# Mutating a minibinder against 2-oxo-4-hydroxy-4-carboxy-5-ureidoimidazoline decarboxylase

The starting design was a 65-residue minibinder that laid its first and third helices against a largely helical face of 2-oxo-4-hydroxy-4-carboxy-5-ureidoimidazoline decarboxylase. All structures and binding effects described here were computed, not measured.

Target sequence: MDITTCNQMDEEAFVRMLGGIFEKSPWVARAVSGKRPFRSADDLFSALAAAVRGASPAGRRALINHHPRLGGSGKMTAQSVNEQKRAGLSQLEKKEAADMAALNAAYEQRFGFPFILALRGKKKQEILIDMRQRLTHTRAVEFTTAIEEIIKIARFRFDDLFDPERDHSGNRNGA

Starting design: MKKITAEEVLKKYSEILRNATDEELYEFLKQKGGDASKEELDYMFEFIAFILKIFRADDEEEKNQ

This is the structural model for those sequences.
Amino acid sequence: MDITTCNQMDEEAFVRMLGGIFEKSPWVARAVSGKRPFRSADDLFSALAAAVRGASPAGRRALINHHPRLGGSGKMTAQSVNEQKRAGLSQLEKKEAADMAALNAAYEQRFGFPFILALRGKKKQEILIDMRQRLTHTRAVEFTTAIEEIIKIARFRFDDLFDPERDHSGNRNGA
Amino acid sequence: MKKITAEEVLKKYSEILRNATDEELYEFLKQKGGDASKEELDYMFEFIAFILKIFRADDEEEKNQ
Repeated sequence: MDITTCNQMDEEAFVRMLGGIFEKSPWVARAVSGKRPFRSADDLFSALAAAVRGASPAGRRALINHHPRLGGSGKMTAQSVNEQKRAGLSQLEKKEAADMAALNAAYEQRFGFPFILALRGKKKQEILIDMRQRLTHTRAVEFTTAIEEIIKIARFRFDDLFDPERDHSGNRNGA
Repeated sequence: MKKITAEEVLKKYSEILRNATDEELYEFLKQKGGDASKEELDYMFEFIAFILKIFRADDEEEKNQ
């Protein structure tokens, strides 16, 4: 995908093309479709991030709530499954799985939304440490942190869409 | 080995335990832990005590609003 193609496609195609970078949140792409043409892929992503950061608290909470729980067996996209597998979350020892389940429970009880972490480049022990540390944040700080992690996840997925060396099988091979 | 997990304690008993002393928490976990080893109980105690401390700090902050 390149920026010229993004600037020329109709709104429905534009929203559908970007639909995977923000979980179940087509409103983000729709919010920026009318701001085309963009000068670069970077300018497009900056607009998407600004739309997320500028959304109402309810809109941002809904975006957070669309994300799957770490280490869970719940419904996940292929992208989320691969991201968790690369971080070692499919091969947790019994104690690690128990710790993660308890941390997820504590986090959701305290903050009212799931724990969000961009997993690319992270391993299971780093993830467990991050979960413990973020549990100590204030609610306001953690709400902002969760949104910033979603934007990091979206950046990784967006860059994969615009990678000129991406193979023709698309997301099926591009974990 | 068929003892309560930390996840279950937090989901079922965090409200009841909010005001428990460390001694009361440890005795609660010992009673629910069946034949858990001392090491297993000590680990679960430290983990739950850490989380309850955070929850109590939140409770105090809300009272001051």

On binder helix 1, Glu7, Leu10 and Lys11 covered a patch formed by target Ala101, Ala102, Ala105 and Ala106, while Ser14 hydrogen-bonded to target Gln109. Helix 3 presented a hydrophobic stripe of Phe47, Phe50, Ile51, Ile54 and Phe55. At one end, binder Tyr43 hydrogen-bonded to target Lys95, Asp99 and Arg132. At the other, binder Asp58 formed salt bridges with target Arg110 and Arg139, and binder Glu62 also paired with Arg139.

Each step was made from, and compared with, the parent sequence, meaning the best design up to that point.

## Step 1: Phe55 to Trp

Mutating Phe55 to Trp was predicted to diminish binding. The phenyl ring had rested against target Ala106, Gln109 and Arg110, whereas the mutant could not be placed reliably. The larger indole may have fitted poorly there. Phe55 stayed.

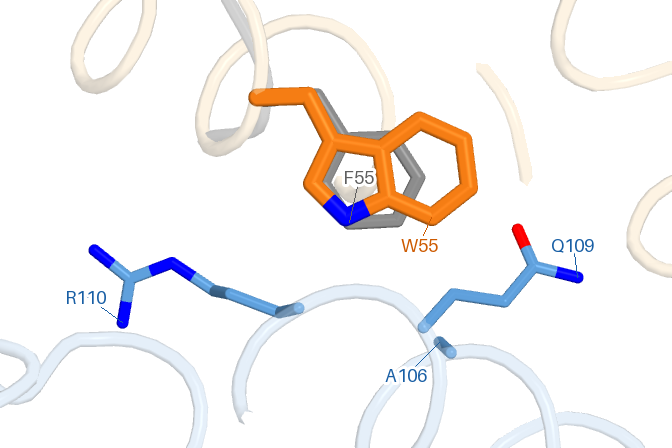
Phe55 to Trp, with the old side chain in gray, the new one in orange, and target Ala106, Gln109 and Arg110 in blue. In every panel, a dashed line is a polar contact in that particular model; some don't hold up in repeat predictions, and the text doesn't count them.

## Step 2: Phe47 to Asp

The Phe47 to Asp mutant was predicted to bind more weakly and was dropped. Phe47 had touched target Ala102, Leu103 and Arg132. The mutant's pose was uncertain, but burying a carboxylate among nonpolar groups probably cost more than the nearby arginine could repay.

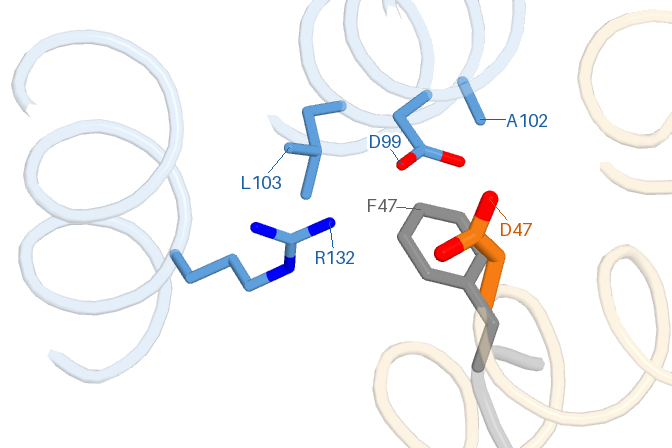
Phe47 to Asp beside target Asp99, Ala102, Leu103 and Arg132.

## Step 3: Glu7 to Ile

Glu7 to Ile was predicted to be severely damaging, so glutamate remained. Its contact with target Ala101 hardly explained so large an effect, and the mutant gave no dependable structure to inspect.

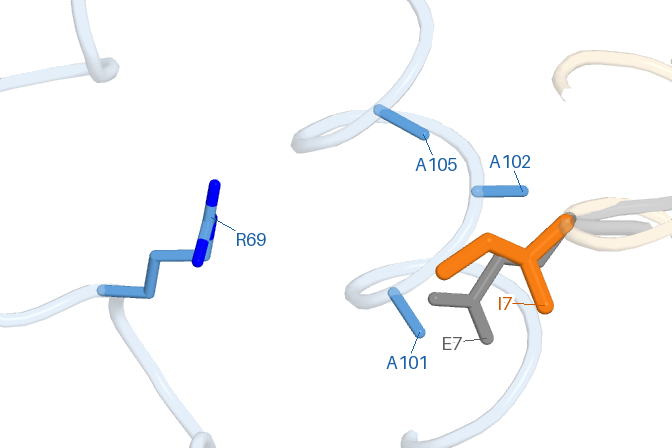
Glu7 to Ile near target Arg69, Ala101, Ala102 and Ala105.

## Step 4: Phe47 to Tyr

Changing Phe47 to Tyr was predicted to weaken binding, and the parent sequence stood. No trustworthy pose emerged. The added hydroxyl may have been crowded, or left without a partner, where the ring had met target Ala102 and Leu103.

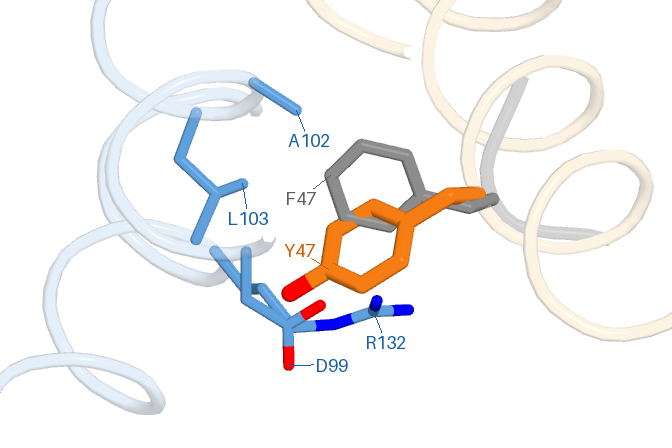
Phe47 to Tyr with target Asp99, Ala102, Leu103 and Arg132.

## Step 5: Leu10 to Asn

Leu10 to Asn was predicted to diminish binding sharply and was discarded. Leucine had covered target Ala102 and Ala106, with a backbone hydrogen bond to target Gln109. The mutant's placement was unclear, but alanine methyl groups offer a polar amide nothing in exchange for the water it sheds.

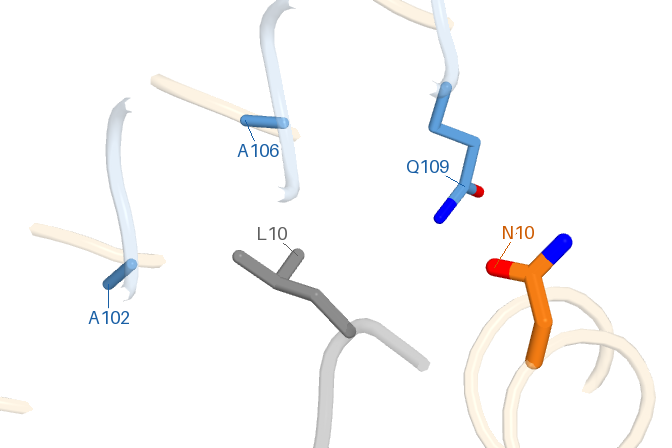
Leu10 to Asn, overlaid on the earlier design's pose, with target Ala102, Ala106 and Gln109.

## Step 6: Phe47 to Met

Phe47 to Met was predicted to boost binding and entered the parent sequence. Methionine kept the contacts with target Leu103 and Arg132 and exchanged Ala102 for Asp99, while binder Tyr43 lost its hydrogen bond to target Lys95. Taken with the Asp and Tyr results, this suggested a site suited to a flexible, nonpolar side chain.

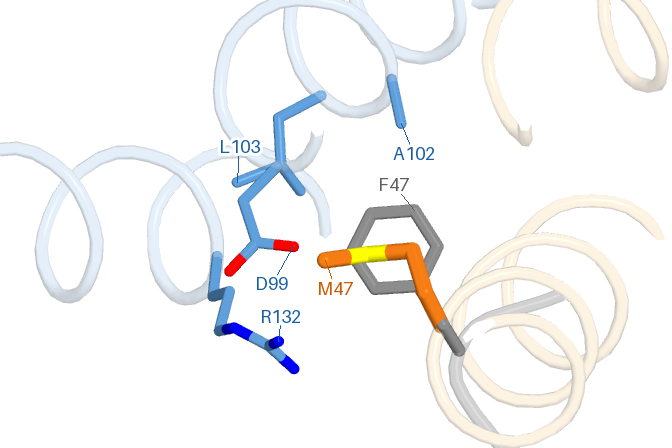
Phe47 to Met among target Asp99, Ala102, Leu103 and Arg132.

## Step 7: Ile54 to Lys

With Ile54 changed to Lys, the design was predicted to bind far more weakly. Isoleucine had nestled against target Arg110, Leu135 and Thr136. The mutant had no convincing pose, perhaps because it brought a positive charge to a nonpolar contact beside an arginine. Ile54 was retained.

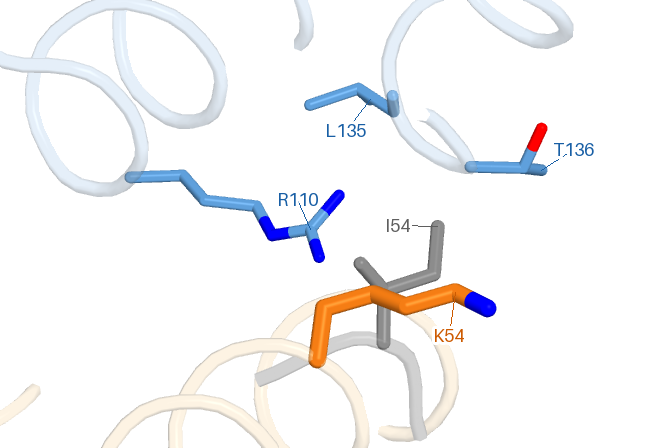
Ile54 to Lys beside target Arg110, Leu135 and Thr136.

## Step 8: Tyr13 to His

Tyr13 to His was predicted to be tolerated, leaving binding about the same. Neither side chain at this helix 1 position made lasting contact with the target, which probably explained the indifference. The parent sequence kept Tyr13.

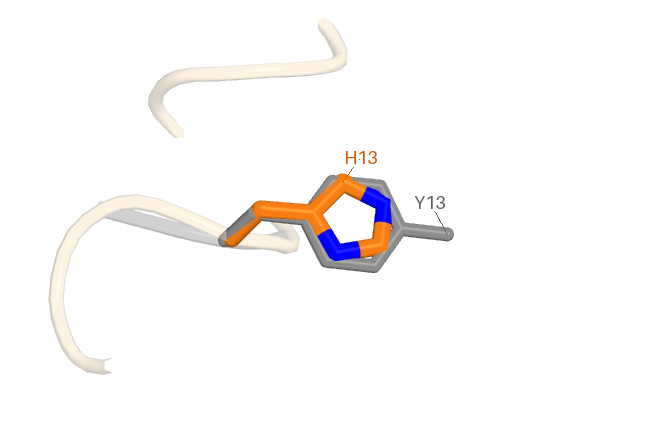
Tyr13 to His, with no target residue near enough to draw.

## Step 9: Glu7 to Lys, Ser14 to Asn and Ile51 to Met

Together, Glu7 to Lys, Ser14 to Asn and Ile51 to Met were predicted to be highly damaging, and none was kept. The original residues had engaged target Ala101, Gln109 and Ala106, respectively. With simultaneous changes and no reliable model of the complex, the loss could not be assigned to any one mutation.

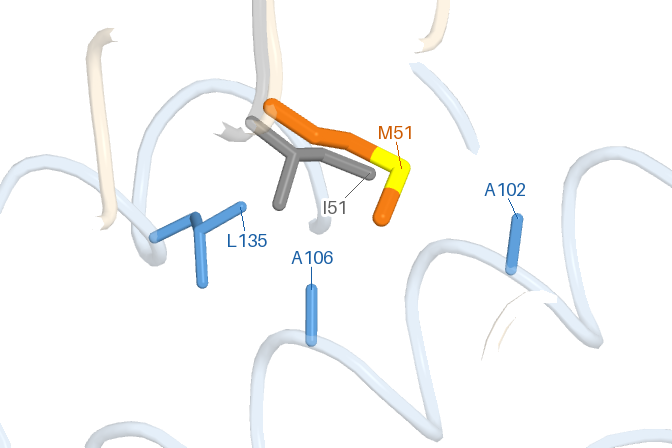
Ile51 to Met, overlaid on the earlier design's pose, with target Ala102, Ala106 and Leu135.

## Step 10: Glu7 to Asn, Glu46 to Lys and Phe55 to Asp

Combining Glu7 to Asn, Glu46 to Lys and Phe55 to Asp was predicted to diminish binding greatly, so the set was rejected. Binder Glu46 had lacked a stable partner, but Glu7 had touched target Ala101, and Phe55 target Ala106 and Gln109. Losing the aromatic packing was one plausible cause, though it was not tested alone and the new pose was doubtful.

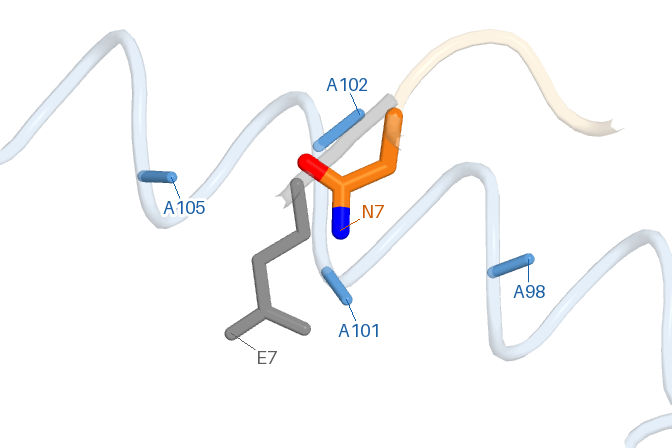
Glu7 to Asn near target Ala98, Ala101, Ala102 and Ala105.

## Step 11: Ile54 to Met

Weaker binding was predicted for Ile54 to Met, which was not adopted. Methionine still reached target Arg110, Leu135 and Thr136, and binder Phe50 even gained contacts with the latter two. The contacts alone did not explain the decline; isoleucine's stiffer, branched shape may have mattered.

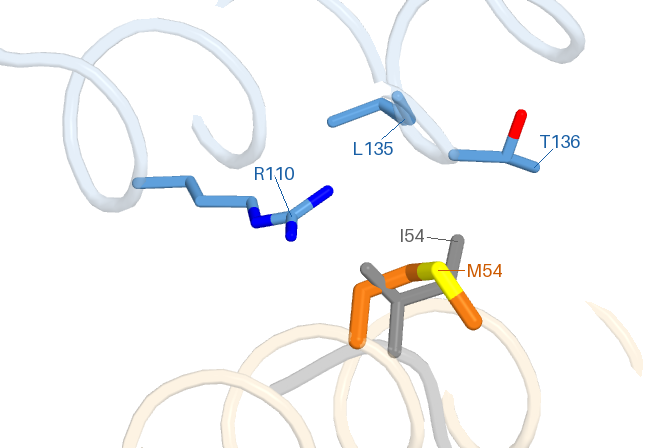
Ile54 to Met against target Arg110, Leu135 and Thr136.

## Step 12: Ile54 to Tyr

Ile54 to Tyr was predicted to be strongly damaging. Tyrosine touched target Arg110 and Thr136 but lost Leu135, which binder Phe50 picked up. Alongside Lys and Met, this result implied a preference for a compact hydrophobic residue, and isoleucine stayed.

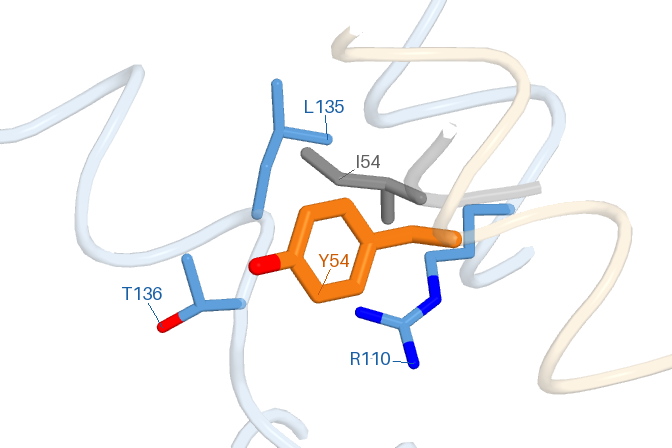
Ile54 to Tyr with target Arg110, Leu135 and Thr136.

## Step 13: Ala6 to Met

The Ala6 to Met mutant was predicted to bind more tightly and became the parent sequence. On helix 1, alanine had only grazed target Ala102, whereas methionine lay across both Ala98 and Ala102. Binder Tyr43 also regained its hydrogen bond to target Lys95. The longer side chain probably helped by covering more of the alanine patch.

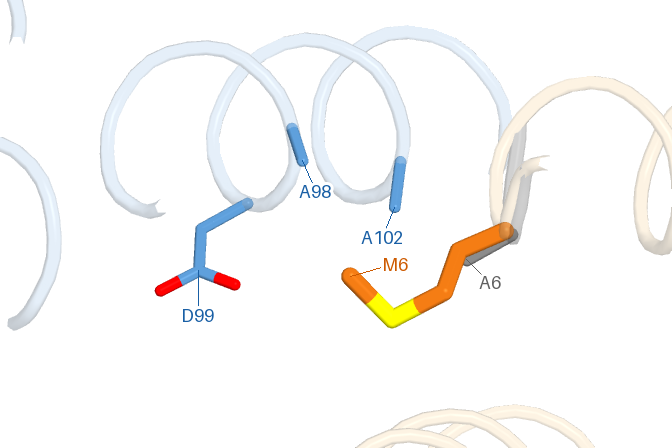
Ala6 to Met beside target Ala98, Asp99 and Ala102.

## Step 14: Leu10 to Ile, Asn19 to Arg and Glu46 to Asp

Leu10 to Ile, Asn19 to Arg and Glu46 to Asp were jointly predicted to be advantageous, and all were carried forward. In the parent sequence, Leu10 had touched target Ala102 and made a backbone hydrogen bond to Gln109; Ile10 instead spanned target Ala102, Ala105 and Ala106. The bond from binder Tyr43 to target Lys95 disappeared again.

Binder positions 19 and 46 had no persistent target contact before or after. Broader packing at position 10 was therefore a plausible explanation, although no variant isolated it.

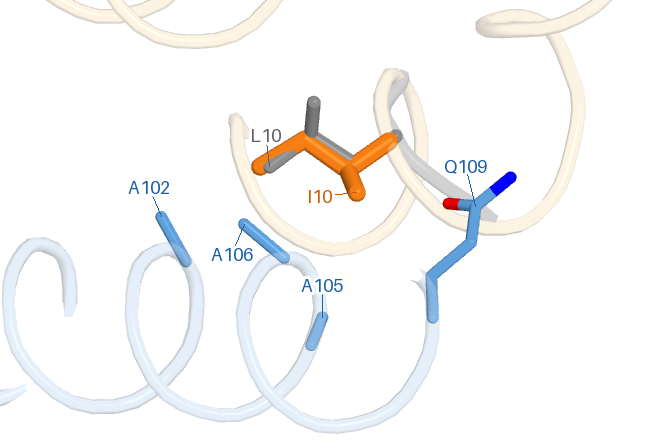
Leu10 to Ile with target Ala102, Ala105, Ala106 and Gln109.

## Step 15: Phe50 to Glu

Phe50 to Glu was predicted to diminish binding and was set aside. The ring had leaned on target Arg132 and Thr136. Glutamate formed a salt bridge with that arginine instead, and binder Met47 recovered a contact with target Leu103. The ion pair apparently did not make up for the aromatic packing.

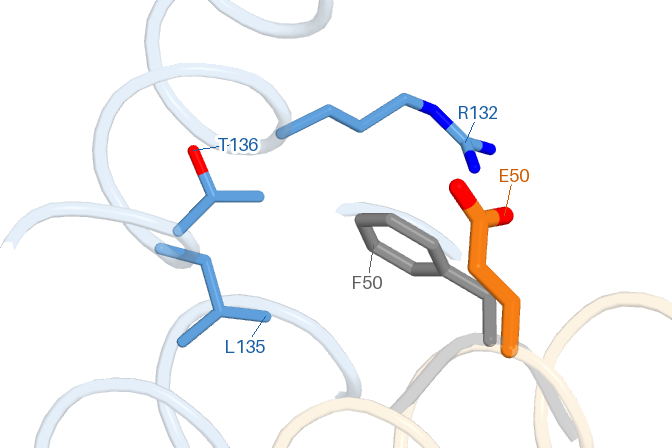
Phe50 to Glu near target Arg132, Leu135 and Thr136.

## Step 16: Ile10 to Gly

Much weaker binding was predicted for Ile10 to Gly, so isoleucine remained. Glycine removed the side chain covering target Ala102, Ala105 and Ala106, and the binder's position became uncertain. As with Asn, lost hydrophobic contact was a likely cause, and glycine may also have loosened the helix.

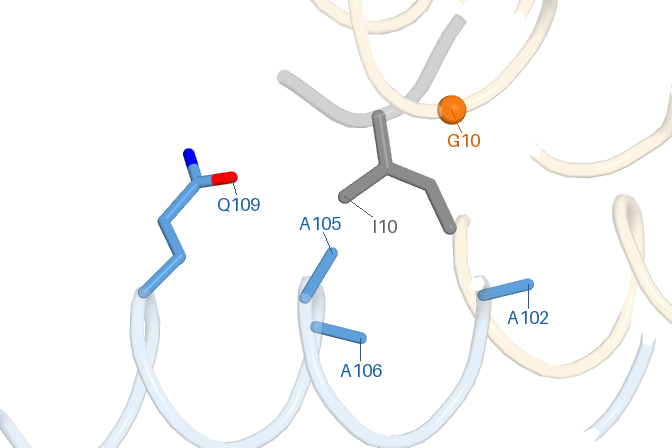
Ile10 to Gly facing target Ala102, Ala105, Ala106 and Gln109.

## Step 17: Met6 to Ile, Leu52 to Ile and Ile54 to Ala

The combination of Met6 to Ile, Leu52 to Ile and Ile54 to Ala was predicted to be very damaging and was abandoned. Ile6 touched target Ala102 but missed Ala98, while binder position 52 still had no regular contact. Ala54 kept target Leu135 and made a backbone hydrogen bond to Arg110, but no longer packed against Arg110 or Thr136.

Elsewhere, binder Ile10 lost target Ala102. Some shifts looked helpful but evidently fell short: binder Tyr43 bonded to target Lys95, binder Glu61 touched target Thr138, and binder Lys11 no longer sat near the like-charged target Arg69.

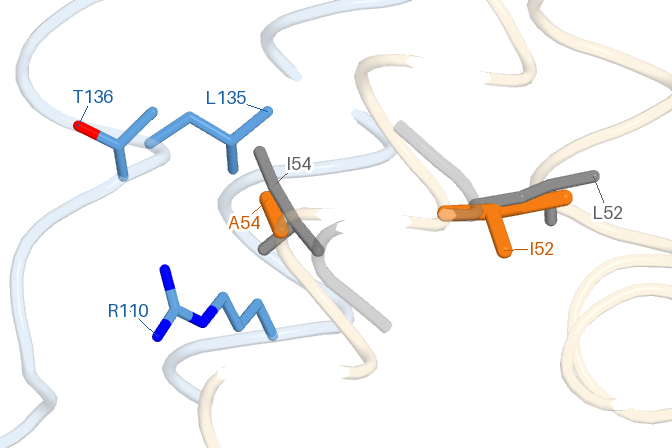
Ile54 to Ala and Leu52 to Ile, with target Arg110, Leu135 and Thr136.

## Step 18: Met6 to Ile

On its own, Met6 to Ile was predicted to diminish binding steeply, and methionine was kept. Again binder position 6 lost target Ala98 and binder Ile10 lost target Ala102, suggesting that the shorter, branched side chain both lacked reach and disturbed its neighbor. This mutation sufficed for a large loss, so the previous step did not establish the cost of Ala54.

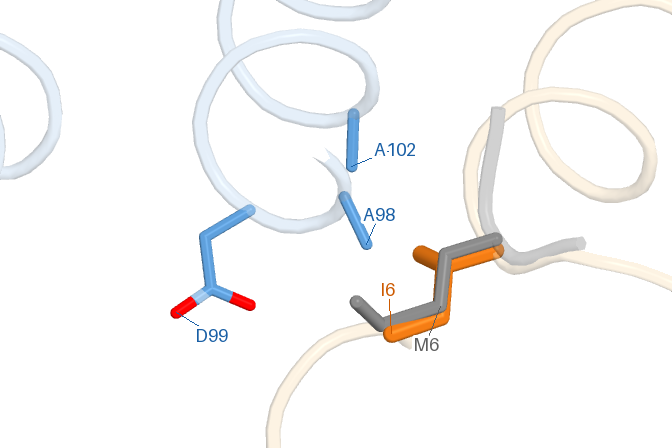
Met6 to Ile beside target Ala98, Asp99 and Ala102.

## The resulting design

The best design arose in step 14 and was predicted to bind far more tightly than the start, with a confidently modelled interface. It carried Ala6 to Met, Leu10 to Ile, Asn19 to Arg, Glu46 to Asp and Phe47 to Met.

Final sequence: MKKITMEEVIKKYSEILRRATDEELYEFLKQKGGDASKEELDYMFDMIAFILKIFRADDEEEKNQ

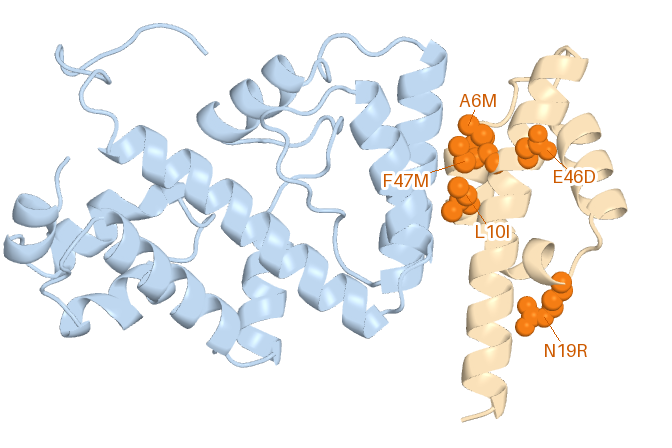
The whole final complex, with the target in pale blue, the binder in pale orange and side chains that differ from the start as orange spheres.

## What this target wants from a binder

On helix 1, the predictions favored nonpolar cover for the target's alanines between Ala98 and Ala106: a long methionine at binder position 6 and an aliphatic residue such as isoleucine at 10. They disfavored Ile at 6 and Asn or Gly at 10. Every variant lacking Glu7 fared far worse, for unclear reasons.

On helix 3, they favored flexible Met at 47, compact Ile at 54 and Phe at 50 and 55. Choices to avoid were charges within this stripe (Asp47, Glu50, Lys54) and longer or bulkier replacements (Tyr47, Met54, Tyr54, Trp55).

The final model also retained contacts never tested individually: binder Ile51 against target Ala106, hydrogen bonds from binder Ser14 and Tyr43 to target Gln109 and Asp99, and the acidic binder residues Asp58 and Glu62 by the target's Arg110 and Arg139. Overall, the predictions favored a closely fitted hydrophobic center, with polar and charged pairings kept to its edges.